# Side-chain replacements in a minibinder against YdaF

The target is the putative ribosomal N-acetyltransferase YdaF from Gammaproteobacteria.

Target sequence: MTFLPSFKPPYYAVVLTSTLLLDDMSYHVMMSKLSDQAKVESGFLGEEKYDGESSIFITYWSDRKYAEAWKENKVLNRVLYLGEQFWFQSHALRLMEVLDDRLFIQSQAPDYASRFPYIETERGILKVLDRSQVSLLQQYVQQEKDFFAPWEPERSESYYSLEVCQLRVEEMRRNFLEDKAVTLCFLTKDEQRILGYANYSNIVRGVFEACHLGYSLREGEQGKGLMHEALTAGNEYMHKQSGIHRIQANYMPRNEKSAAVLARLGFVKEGMARDYLKINGQWEDHVLTSLVFSH

Starting binder sequence: SGHKYNFRNPNELFSKLVVVADQAKDKAEARRLAEDVVRGSNIDLVREVFYRALGVSRSASLDEILRNIDTLYDYLFG

Here is the predicted structure of the unmutated complex.
């Protein structure tokens, strides 16, 4: 999220820049704890964090004395030391004074463009995974492999590896930022388990304002209304925040559970796609459905 | 190797220790999961991790390392 203070200059920034030897979950876990620590310190105004080939973490402070105290903070120096031992190829920490600023907020821009989705439901959270959550994705796909196999395309063994799951999380994040797809993982409230996901893909704007929906839910979580809860919230997000007018969802005719969930969400049958996907080694027809939102 | 965990380098082992501790429901579970990782890993990698993180000797015994798991946990998250 971009730092847009009401506090007038001068104010101060402590800027950590780094190039990583290893961009893994341990780095992101510890950076999250560093961010949490900064938020409780005196004089904290806000932060900015950018992850790419290099990482940038900026904390903003109301007075130089608070920025200087932050540079000496035990948690910050612990993270810097661990970075020197395990994560960083290089890093720099700089104290800067902000002498002047120019701030702009689009008054009509949907909030979707300012940050990754985080949607609370009755029993869970819909969000795009952060980089610290790759192992949750791996656990989900590994543990549910046999349950999903009858309903999904064949997967190579590498699909279930931590390395490929890391690439998938990076792709989910990139696709959101590029407006190509919104992949919402449905997590428990404590964010320790993935219950399922909703993938809104093939986003086409302009005269279409449409996308495709694929979804899944853990075997052990069936029959509790969880998928309906998640898709109700996800579909509303896609309409109200993303501006989607039409969502298309397809299912194999024998998949009665999907048919029931989609019908309850207001999806309407539009036809049949012949040999739509190769599932478990067989080409399968799919029922075509759509949800069209009211103005 | 004949180890439960086949980490390629100290950084991967350290990453696992951070992740299991962060995901544990309480300190007792974090300790048990960390002990499992330490006992199941190549001792030279474990020694390097504890040396880098805490300054524990690179020649430390497994018992000395195990006694430092709580110290590591407190350092990471305390």

All interfaces described here are computer models, and every effect on binding is predicted from them rather than measured.

## 1. S15N

The replacement S15N, in binder helix 1, is predicted to be beneficial. Serine hydrogen-bonds to target D24. Asparagine instead rests against D24 and S26 and hydrogen-bonds to the target backbone at M25 and S26, suggesting that the longer amide better reaches the main chain where this target helix begins. Nearby packing also shifts and may contribute. This mutant becomes the parent sequence.

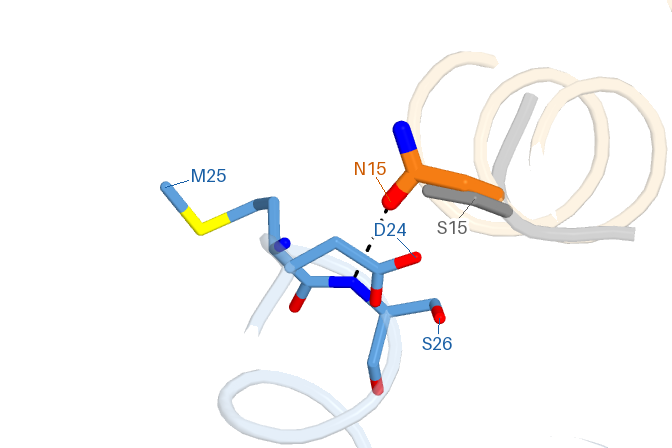
S15N beside target D24, M25 and S26, with the old side chain gray, the new one orange and target residues blue. Dashes in these pictures mark polar contacts in a single prediction; only those that persist from model to model count as bonds in the text.

## 2. A53F

For A53F, in binder helix 3, the predicted effect is strongly negative. Alanine only grazes target Y81 and F86, and with phenylalanine the binder cannot be placed reliably. The space beside these aromatic residues is probably too small for another ring. The parent sequence keeps A53.

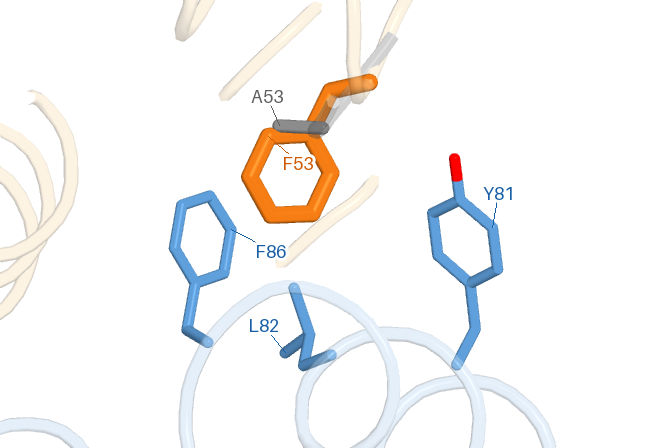
A53F with target Y81, L82 and F86.

## 3. F77M

F77M, in binder helix 4, has a positive predicted effect and is carried forward. Both side chains lie against target K33, although flexible methionine may follow the lysine's hydrocarbon stem more easily. Elsewhere, target L82 gains contact with binder F14 and loses packing with binder L76. The contacts offer no clear cause for the gain.

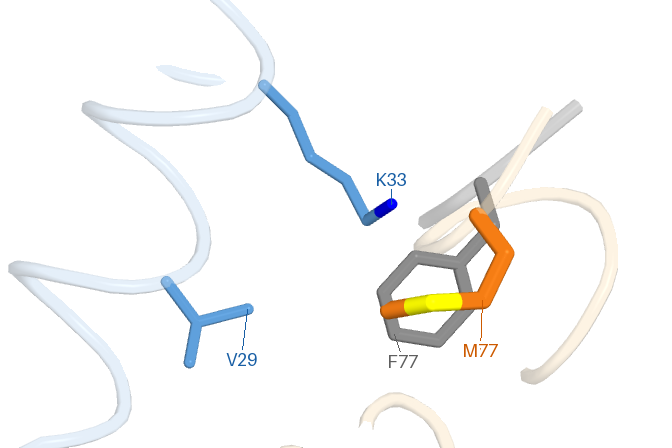
F77M near target V29 and K33, with the old binder superimposed on the new pose.

## 4. Q23K and A53V

Together, Q23K in helix 1 and A53V in helix 3 are predicted to be beneficial, and both enter the parent sequence. Binder position 23 makes no lasting target contact in either form. V53 nestles against target L82 and F86, which alanine hardly reaches. Valine plausibly fills a hydrophobic gap too tight for phenylalanine, though this mutant alone cannot separate the two replacements.

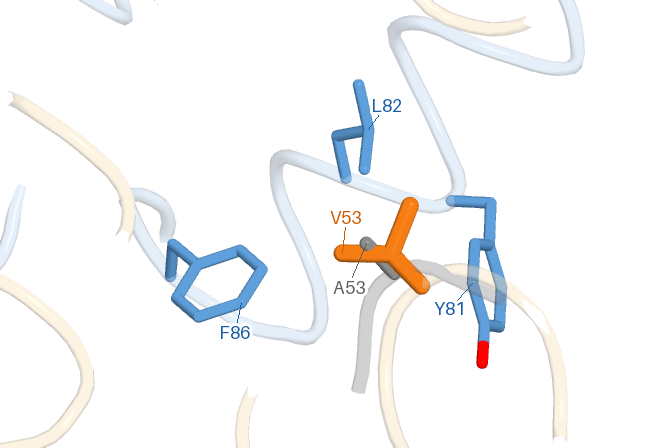
A53V with target Y81, L82 and F86.

## 5. A30F

A30F, in binder helix 2, is predicted to be neutral. Neither residue engages the target consistently, so the added ring apparently has nothing to offer the interface. The replacement is not retained.

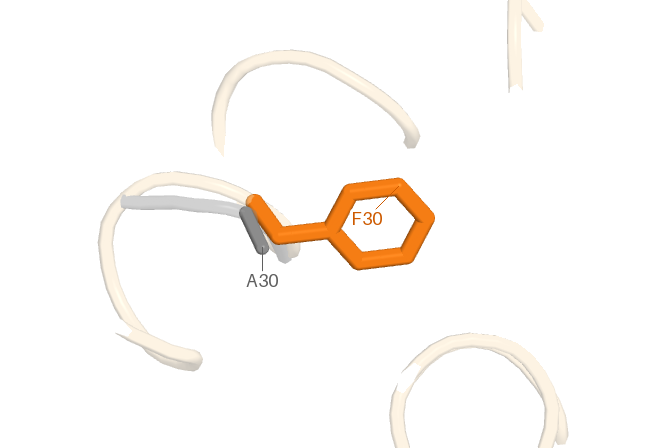
A30F, with no target residue near enough to show.

## 6. P10F and L76E

The predicted effect of P10F in helix 1 with L76E in helix 4 is strongly negative. In the parent sequence, P10 brushes target F86, while L76 lies at the edge of target M30, K33 and L82. The mutant yields no dependable binding geometry. A carboxylate near hydrophobic side chains could be costly, as could a bulky ring at position 10, but the cause is unresolved. Both are discarded.

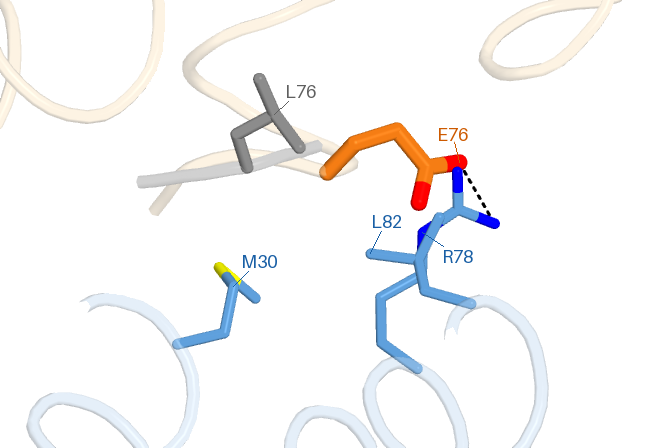
L76E with target M30, R78 and L82.

## 7. F14I and Y75W

Combining F14I in helix 1 with Y75W in helix 4 is predicted to be highly deleterious. Binder F14 contacts target S26, L82, F86 and W87, whereas isoleucine reaches only F86. Binder W75 still lies against target R78 and L82 and adds Y81, but the hydrogen bond from its backbone to R78 disappears. Binder V53 also parts from L82. Thinner hydrophobic packing and the missing bond are both plausible causes, and neither replacement is kept.

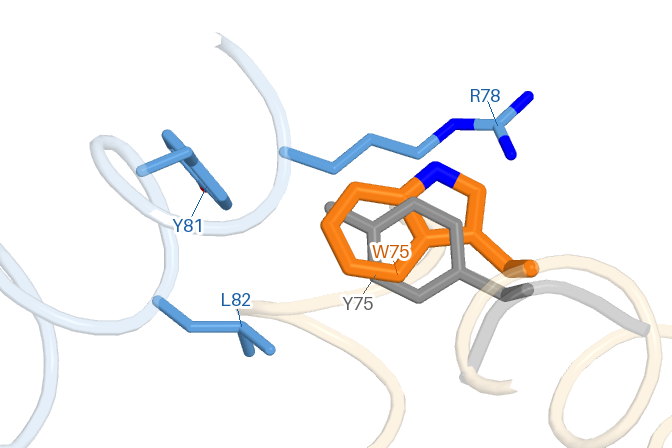
Y75W with target R78, Y81 and L82.

## 8. D22P and Y75W

Y75W paired with D22P, in helix 1, has a large negative predicted effect. Here W75 preserves tyrosine's contacts, and P22 touches target V29 as aspartate does. Binder M77 trades its packing against target K33 for a backbone hydrogen bond. These modest changes explain little. Proline, lacking an amide hydrogen, may disturb helix 1, but tryptophan appears in both this mutant and the previous one and may also be responsible. The parent sequence stands.

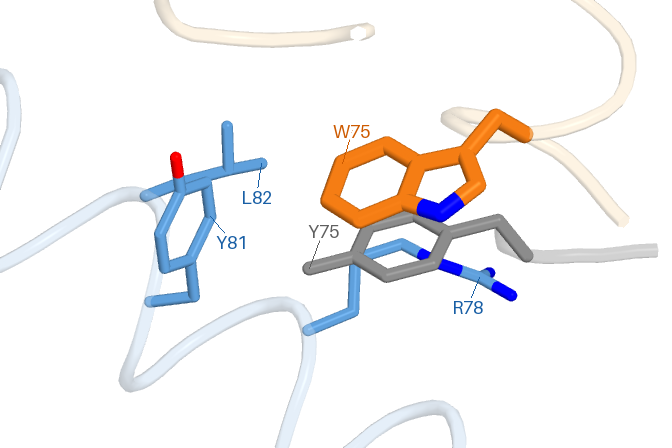
Y75W beside target R78, Y81 and L82.

## 9. Y75Q and L76K

The adjacent helix 4 replacements Y75Q and L76K are predicted to be severely deleterious. Binder Q75 keeps the backbone hydrogen bond to target R78 but loses the ring's packing against R78 and L82. K76 brings a positive charge loosely alongside target M30, R78 and L82. Binder V18 and M77 also lose their packing against target M30 and K33, respectively. This largely nonpolar patch seems ill suited to the polar pair, which is dropped.

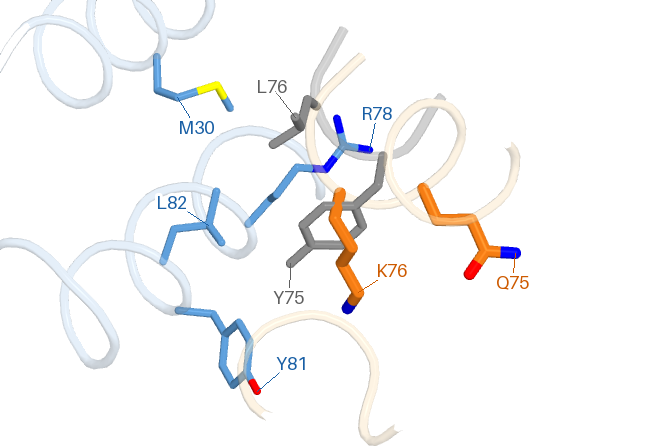
Y75Q and L76K with target M30, R78, Y81 and L82.

## 10. K23Q

The reversion K23Q is predicted to be neutral, and the parent sequence retains lysine. Neither side chain at this helix 1 position holds a contact with the target. Because V53 remains in place, the result points to A53V as the source of the gain in mutant 4.

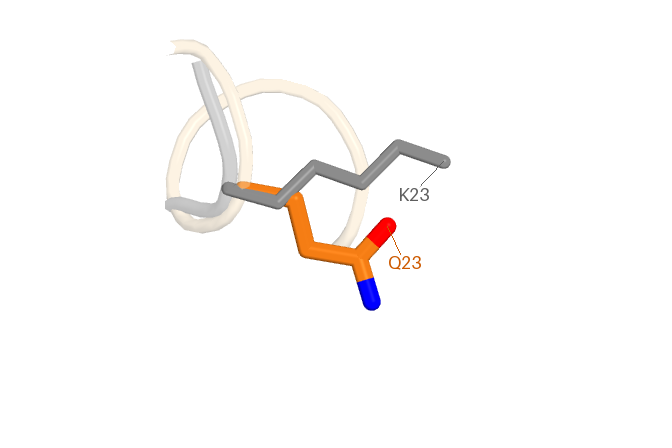
K23Q, with no target residue within drawing range.

## 11. F14W and L76F

With F14W in helix 1 and L76F in helix 4, the predicted effect is sharply negative. Binder W14 keeps target L82 and F86 but loses S26 and W87. F76 settles against target M30, and binder D22 gains a salt bridge to target K33, evidently without compensating. The indole may fit poorly where a phenyl ring sits well, although the cost cannot be assigned to either replacement. Neither is adopted.

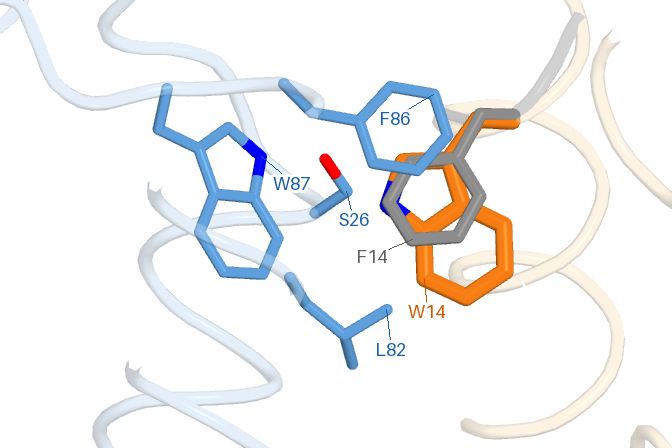
F14W with target S26, L82, F86 and W87.

## 12. A30F and G78W

A30F in helix 2 together with G78W at the binder's C-terminus is predicted to be beneficial. Glycine only skims target R78. Tryptophan spreads across target M30, K33, V75 and V79 and hydrogen-bonds to Q37, an environment suited to a broad nonpolar ring with a polar NH. Binder L76 also gains packing against M30. Binder F30 still has no persistent target contact and is neutral alone in mutant 5, so the gain most likely comes from W78. Both join the parent sequence.

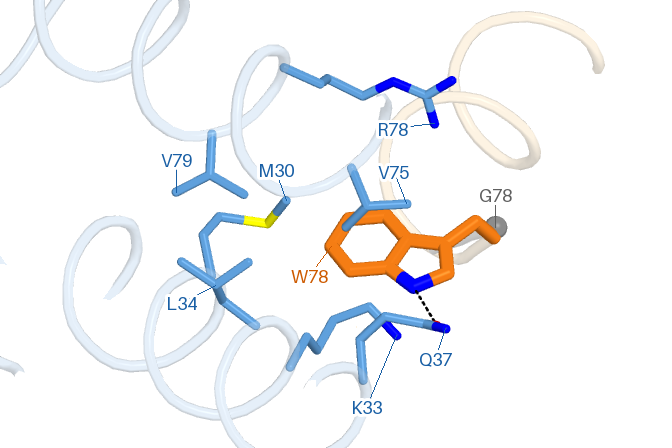
G78W with target M30, K33, L34, Q37, V75, R78 and V79.

## 13. Y75L

Y75L, in binder helix 4, is predicted to be strongly deleterious and is rejected. Leucine still touches target R78, but both the backbone hydrogen bond to that residue and the packing against target L82 are lost. Hydrophobicity alone thus appears insufficient. The tyrosine ring may both span these residues and position the binder's main chain.

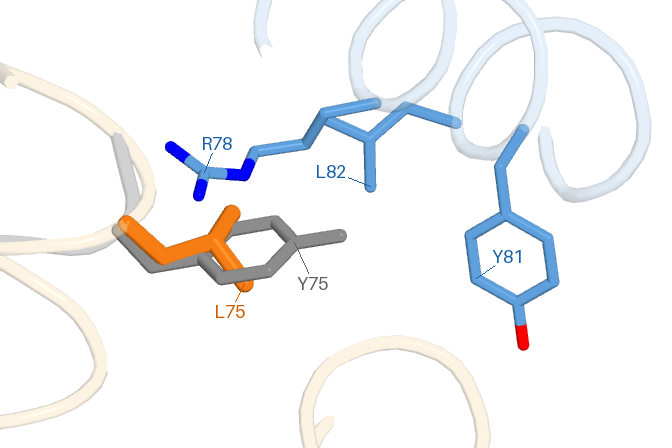
Y75L with target R78, Y81 and L82.

## 14. M77Q

The predicted effect of M77Q, in helix 4, is negative. In the parent sequence, methionine lies along target K33 and hydrogen-bonds to it through the backbone. Glutamine offers a hydrogen bond without the packing, and binder L76 loses its hold on target M30. New contacts from binder N11 to target F86 and binder W78 to target R78 do not make up the difference. Nonpolar contact with the K33 stem seems to matter, and M77 stays.

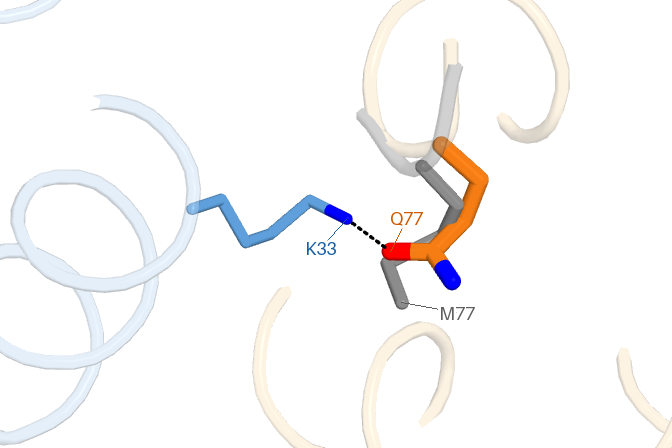
M77Q beside target K33.

## 15. R52L

R52L, in binder helix 3, is predicted to be neutral. Leucine gives up arginine's packing against target Q85 and its hydrogen bond to the Q85 main chain, while keeping the contact with target F86 and the backbone hydrogen bond to Y81. The Q85 interactions therefore look dispensable. The parent sequence is unchanged.

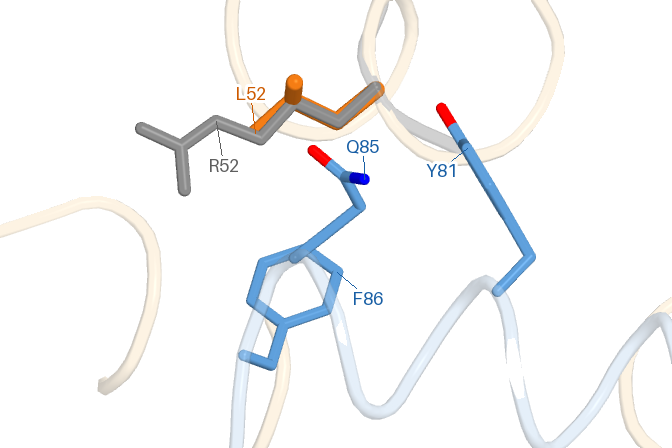
R52L with target Y81, Q85 and F86.

## The resulting design and what the predictions favor

The best design is mutant 12, carrying S15N, Q23K, A30F, A53V, F77M and G78W. Its interface is modelled with confidence, and the combined predicted effect relative to the start is strongly positive.

Final binder sequence: SGHKYNFRNPNELFNKLVVVADKAKDKAEFRRLAEDVVRGSNIDLVREVFYRVLGVSRSASLDEILRNIDTLYDYLMW

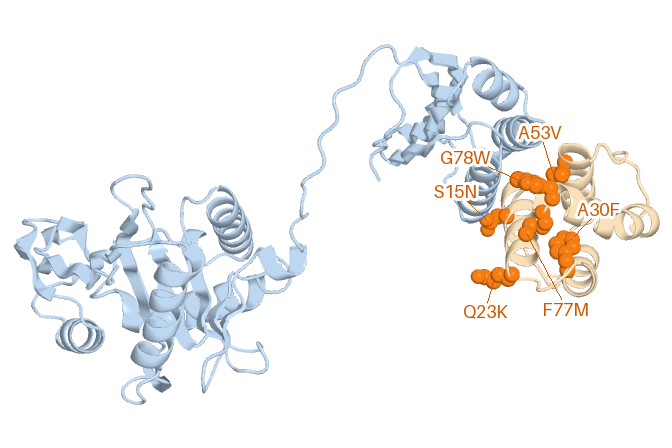
The final complex, with the target pale blue, the binder pale orange and side chains that differ from the start as orange spheres.

The predictions favor a binder that covers the target's hydrophobic L82, F86 and W87 with closely sized side chains: phenylalanine at binder position 14, valine at 53 and tyrosine at 75, which also engages target R78. The case for F14 is less direct, since it is replaced only alongside other residues. Along the target stretch from D24 to Q37, the models prefer asparagine at binder position 15 to bond with the main chain, methionine at 77 against K33, and tryptophan at 78 to bridge across to target V75 and V79. Binder positions 23, 30 and 52 tolerate the alternatives tried.

The predictions disfavor a large ring at binder position 53, leucine at 75 and glutamine at 77. On the weaker evidence of paired replacements, they also caution against charge or added bulk at 76, tryptophan or glutamine at 75, phenylalanine at 10 and proline at 22.